The surface covered here, on Protein Diedel from Drosophila melanogaster, combines loops bearing aromatic and other hydrophobic side chains with a few neighboring strand residues. The binder is a helical minibinder of 65 residues.

Target sequence: ECCTSRELVEFKMDRGDCEAVRAIENYPNGCEVTICADGVAQLGAYCGQGSCNIFGCNCDGGCLSGDWSQEFVRRNQQYGIQIIKVTRLPF

Starting binder: NAELVRLGLDFIKENFEVGSKDFYETEHLLMNAAARGLTRADLPEFFQIVRKRAAKVRREKAAAQ

Predicted starting complex, target first:
């Protein structure tokens, strides 16, 4: 019922810059981004398909779903994503 | 504000043992909401979330016996 889980992905890119995938630089030679399960950079406070309450619960349409960092890599094949570290954050 | 957080924490304590995984995860919902502008009008919904989680824990404990 709550869509508070997210995944912090630390990675390198063969092409492009961190901003191309809405990531920030993680000095010295990488990027980091927080994603939802659909492999897309988290833009809002929660990983709901639609709006959630202030707690991240009762999200319209449920939670975004998918294979997390593997989906992130698939969606961004043009940039040559190489995963360094993935951290699942349950909240 | 601090009063709203205290009321929420007291309710969590009534339903989960301090230091348990359920306590900690539920506390985090409250703290995140506090950072986003928690108001008194939000508390009834928070209490409902706590009750639903506590009921789930009770069902799981009963099923394990």
């Amino acid at each position: 019922e709550c869509c508070t889980s997210r995944e912090l992905v630390e990675f390198k890119m063969d092409r492009g810059d961190c901003e191309a995938v809405r990531a920030i630089e993680n000095y010295p030679n990488g990027c980091e981004v927080t994603i939802c399960a659909d492999g897309v950079a988290q833009l809002g406070a929660y990983c709901g398909q639609g709006s959630c309450n202030i707690f991240g619960c009762n999200c319209d349409g449920g939670c975004l779903s998918g294979d997390w960092s593997q989906e992130f890599v698939r969606r961004n094949q043009q940039y040559g994503i190489q995963i360094i570290k993935v951290t699942r954050l349950p909240f | 504000n601090a009063e709203l957080v205290r009321l929420g924490l007291d309710f969590i304590k009534e339903n989960f043992e301090v230091g348990s995984k359920d306590f900690y995860e539920t506390e985090h919902l409250l703290m995140n909401a506090a950072a986003r502008g928690l108001t008194r009008a939000d508390l009834p919904e928070f209490f409902q979330i706590v009750r639903k989680r506590a009921a789930k824990v009770r069902r799981e404990k009963a099923a394990a016996q």

Every structure and every effect on binding is a computational judgment, not a measurement. Each round applies its swaps to the running best, initially the starting binder.

We begin with N32F/E45T. Binder N32, on helix 2, grazes target Y46, while E45, on helix 3, hydrogen-bonds to target N53 and N58. If these swaps were the only difference, would binding remain the same? Yes, it is predicted to stay about the same, and neither is kept. The variant's placement is too uncertain to explain why.

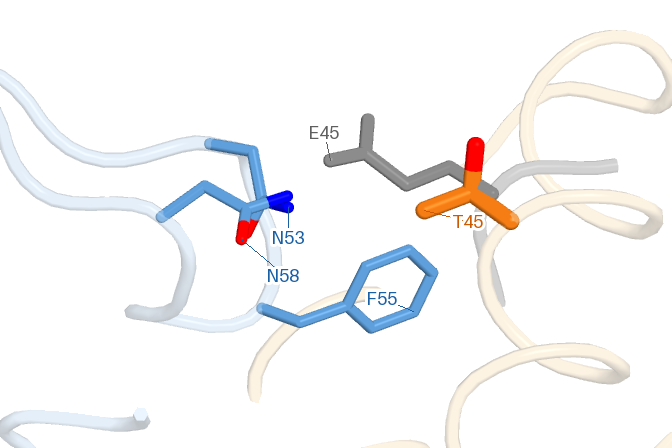
E45T near target N53, F55 and N58, with the old side chain gray, the new one orange and target residues blue. In every panel, a dashed line is a polar contact in that particular model; the discussion ignores those that don't recur across predictions.

Binder E25, on helix 2, rests against target F91, and D42, on helix 3, against target I54 and F55. Is binding impaired by E25L/D42F? Yes, the prediction is worse, and the pair is dropped. No reliable pose emerges, but trading acids for greasy side chains beside a hydrophobic patch is evidently no automatic gain.

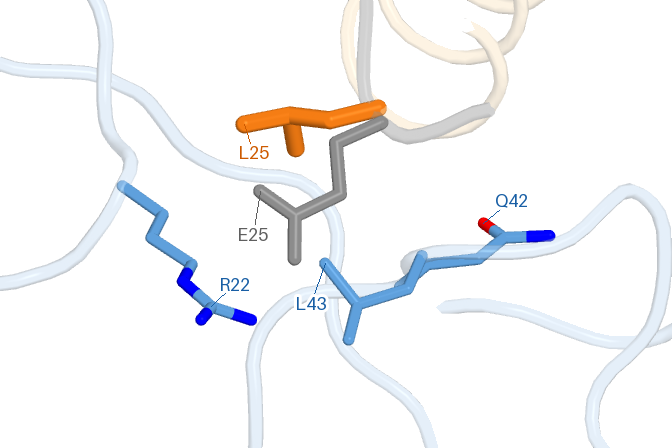
E25L with target R22, Q42 and L43, the old binder overlaid on the new pose.

Next comes Y24S/A33M/R36M/R53V. On the binder's helix 2, Y24 touches target F91, A33 meets target I54 and F55, and R36 lies against target A45, Y46 and I54. On helix 3, R53 brushes target C2. Do these swaps render the binder less effective? Yes, it is modelled as less effective, so the starting binder stays. Without a trustworthy pose, no single swap can be blamed.

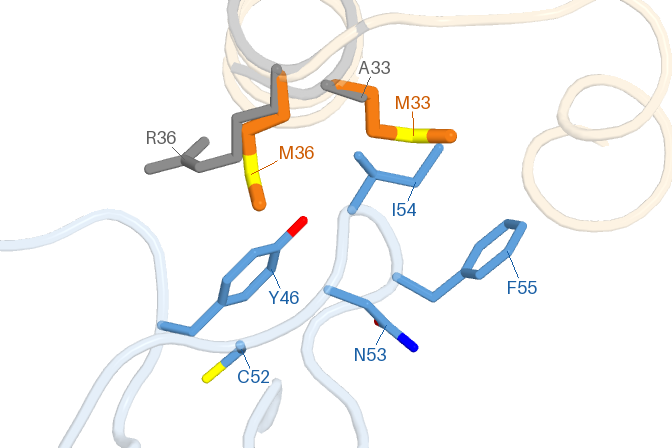
R36M and A33M with target Y46, I54 and F55, the old binder overlaid on the new pose.

Binder L29, on helix 2, only skims target C2, T4, F55 and C57, while binder R36 still lies against target A45, Y46 and I54. Is binding enhanced by L29Y/R36K? Yes, predicted binding is enhanced, and this becomes the running best.

Y29 nestles against target T4, Y46, F55 and F91 and hydrogen-bonds to the backbone of F55. K36 retains target Y46 and I54, and binder E25 shifts from target F91 to P90. The tyrosine plausibly fills space that leucine leaves open, its hydroxyl anchoring the ring, although the two swaps are not tested separately.

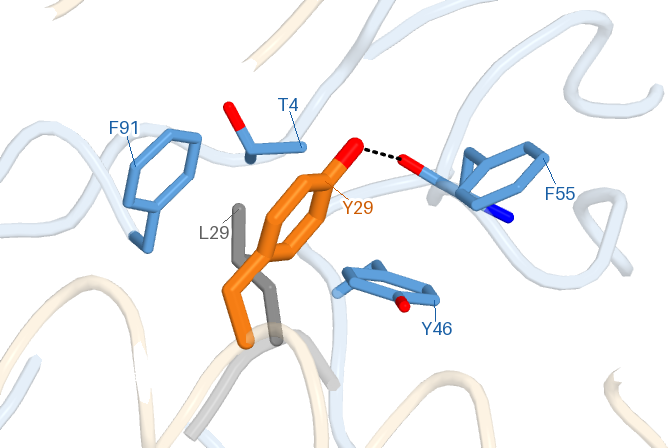
L29Y with target T4, Y46, F55 and F91, the old binder overlaid on the new pose.

Now consider D22E/H28I/N32R/F47K. Binder D22 on helix 2 and F47 on helix 3 have no lasting target contact. Binder H28 grazes target R6 and F91, and N32 now touches target A45. Would you call this a gain or a loss? Seemingly a gain, as computed, and all four swaps join the running best.

R32 reaches target Y46 as well as A45, and binder E45 regains a hydrogen bond to target N53. The other three new residues make no steady contact. Arginine's longer reach may outweigh repulsion from nearby target R6, but the credit belongs to the set.

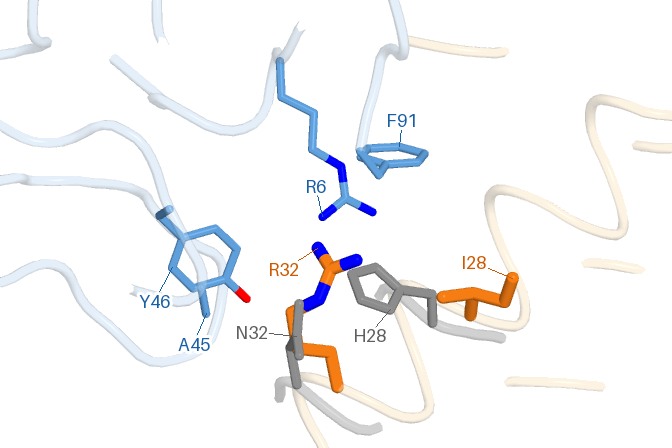
N32R and H28I with target R6, A45, Y46 and F91.

Binder E25 leans on target P90, and binder F46, on helix 3, on target F55. Is binding lost with E25Y/F46I? Yes, predicted binding declines sharply, and the pair is discarded. The pose is uncertain, but one possibility is that isoleucine cannot replace a flat ring against target F55.

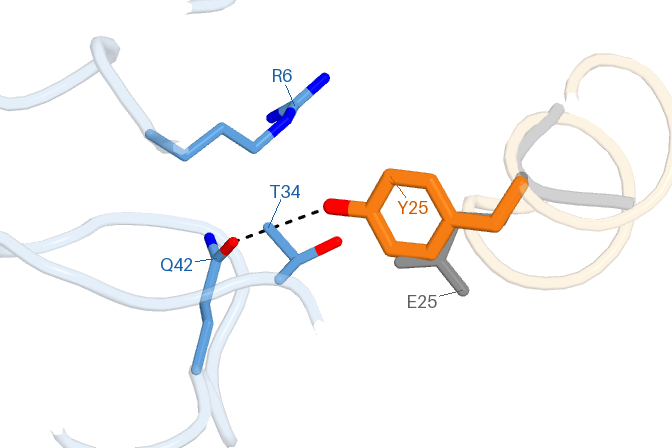
E25Y with target R6, T34 and Q42, the old binder overlaid on the new pose.

E25Y/K36R changes the binder glutamate on target P90 and the lysine on target Y46 and I54. With only these differences, would binding remain the same? Yes, it is expected to be about the same, so the running best stands. Y25 covers target L89 and P90, and R36 keeps the lysine's partners while adding a hydrogen bond to the backbone of target C52. Binder E45 loses its bond to target N53. New contacts need not bring a net gain.

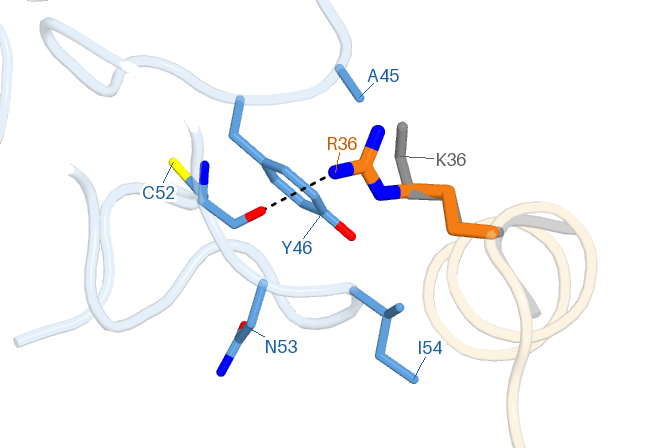
K36R with target Y46, C52 and I54.

In E25Y/Y29M/A41S/R53E, the outgoing binder residues E25 and R53 both touch target P90, and A41, on helix 3, has no steady partner. Binder Y29 sits against target T4, F55 and F91 with its backbone hydrogen bond. Is binding impaired? Yes, severely in the prediction, and nothing is kept.

M29 retains only target F55, with no hydrogen bond, and E53 falls out of contact. Y25 bonds to target T4 and touches F91, while binder R32 and K36 both leave target Y46. Losing the tyrosine at 29 may let helix 2 slip, though the other swaps could contribute.

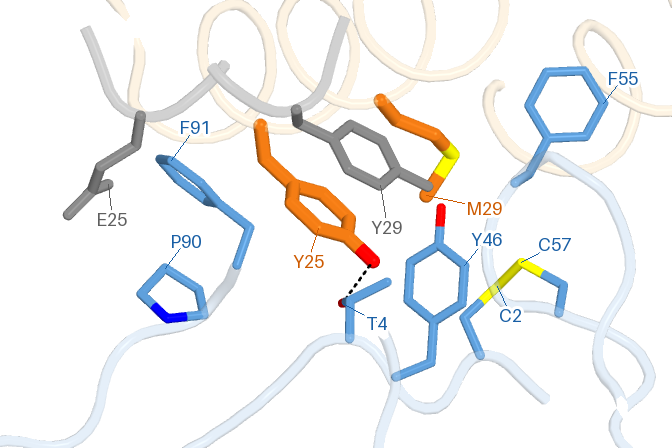
Y29M and E25Y with target T4, Y46, F55, P90 and F91.

Y29M/K36M replaces that same binder tyrosine, along with the lysine on target Y46 and I54. Does it make the binder less effective? Yes, it is predicted to be less effective and is set aside. M36 preserves the lysine's partners, whereas M29 again holds only target F55, and binder L38 and D42 lose target I54. Position 29 is the likelier cause, since methionine offers neither a ring nor a hydroxyl.

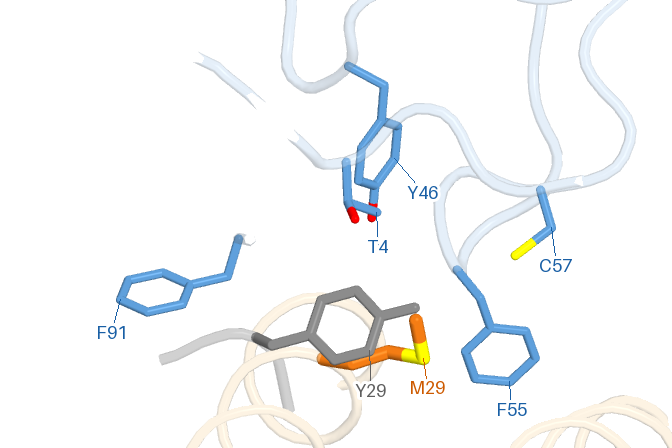
Y29M with target T4, Y46, F55 and F91.

Is binding enhanced by E25M/Y29I, which replaces the binder glutamate on target P90 and the tyrosine among target T4, F55 and F91? No, computed binding is greatly diminished, and the running best is unchanged. No dependable pose shows why, though a short, branched isoleucine seems unlikely to span the tyrosine's site.

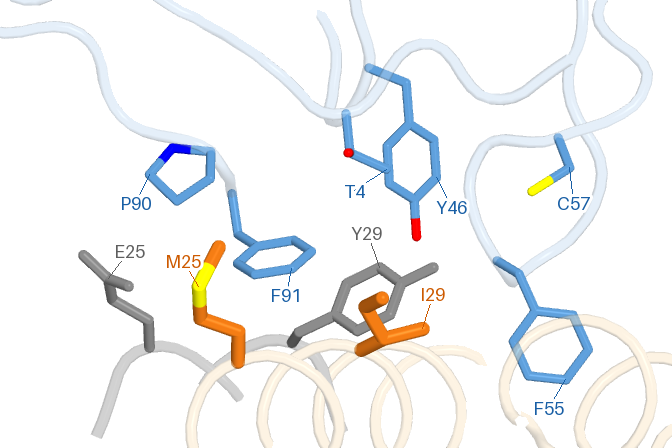
Y29I and E25M with target T4, Y46, F55, P90 and F91.

E25Y/Y29M/L38F/E45D alters those two binder positions and two more. L38, in a binder loop, touches target I54 and F55, while E45 bonds to target N53 and rests on F55. Is this a gain or a loss, in your view? The prediction is a large loss, so it is dropped.

Y25 meets target P90 and F91, but M29 and F38 keep only target F55, which D45 hardly reaches. The shorter acid also lacks the hydrogen bond. The binder's hold on this target loop probably loosens in several places at once.

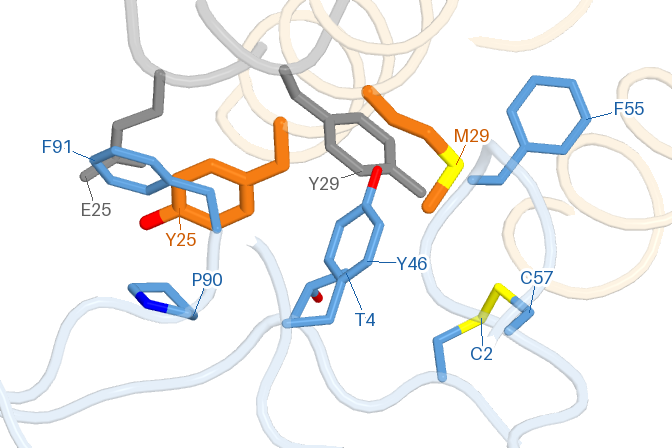
Y29M and E25Y with target T4, Y46, F55, P90 and F91.

On the binder's helix 3, D42 contacts target I54 and F55, and F46 also contacts that F55. Is binding lost with D42W/F46M? Yes, modelled binding falls steeply, and both swaps are rejected. With no reliable placement, crowding by tryptophan and loss of the phenylalanine ring remain guesses.

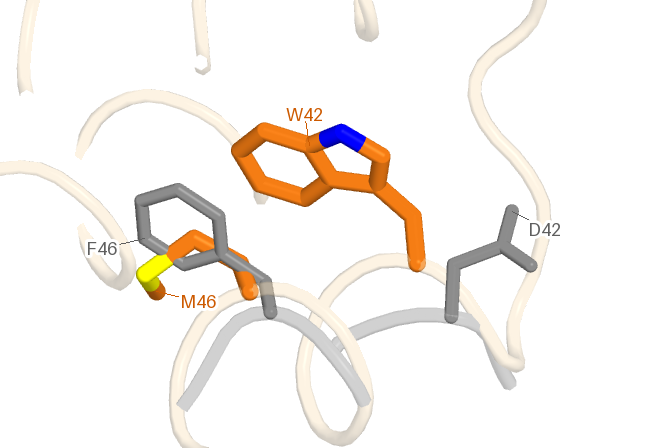
D42W and F46M, the old binder overlaid on the new pose.

Take E25Y/Y29M/I49L/K61E. Binder E25 touches target P90, and Y29 sits among target T4, F55 and F91. On helix 3, I49 meets target F55 and K61 has no steady partner. Would binding remain the same? No, it is predicted to decrease greatly, and the running best stays. The pose is unresolved, but the result fits a pattern: every variant that replaces Y29 fares worse, albeit always with other swaps present.

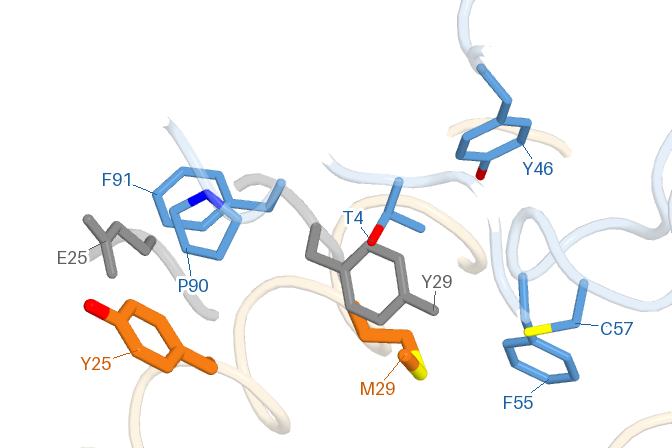
Y29M and E25Y with target T4, Y46, F55, P90 and F91.

Return to binder E25 on target P90 and binder K36 on target Y46 and I54. Is binding impaired by E25Y/K36L? Not at all; predicted binding is enhanced, and this becomes the running best.

Y25 lies on target L89 and P90, and L36 on target Y46 and I54. Binder T26 picks up target F91, while E45 loses its bond to target N53. This variant differs from E25Y/K36R only at position 36, so leucine outperforms arginine in this setting, perhaps because it covers hydrophobic neighbors without partly burying a charge. The contribution of Y25 itself is not isolated.

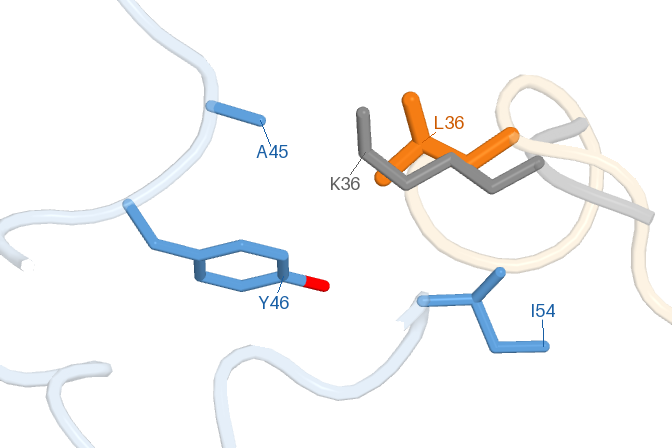
K36L with target A45, Y46 and I54.

That design is the overall best, predicted to bind far better than the start. It carries D22E/E25Y/H28I/L29Y/N32R/R36L/F47K.

Final binder: NAELVRLGLDFIKENFEVGSKEFYYTEIYLMRAAALGLTRADLPEFKQIVRKRAAKVRREKAAAQ

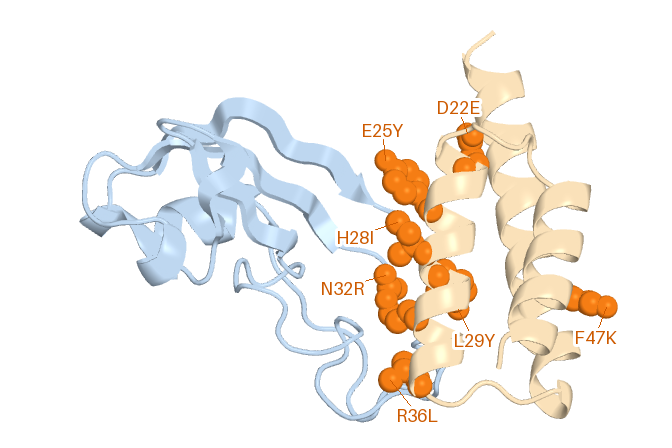
The whole final complex, with the target pale blue, the binder pale orange and side chains that differ from the start as orange spheres.

So what does this target want? The predictions favor a binder that surrounds target F55, here with Y29, A33, L38, D42, E45, F46 and I49. Tyrosine is the preferred residue among those tried at binder position 29, where it bridges target T4, Y46, F55 and F91 and bonds to the backbone. At binder position 36 they favor leucine against target Y46 and I54. The best design also has a long arginine at 32 over target A45 and Y46, and an aromatic ring at 25 over target L89 and P90, though their individual worth is less certain.

The predictions disfavor combinations that replace binder Y29 or F46 with non-aromatic side chains, or put bulky rings at binder positions 38 or 42. They also give little reason to chase peripheral hydrogen bonds, since the best design does without those to target C52, N53 and N58.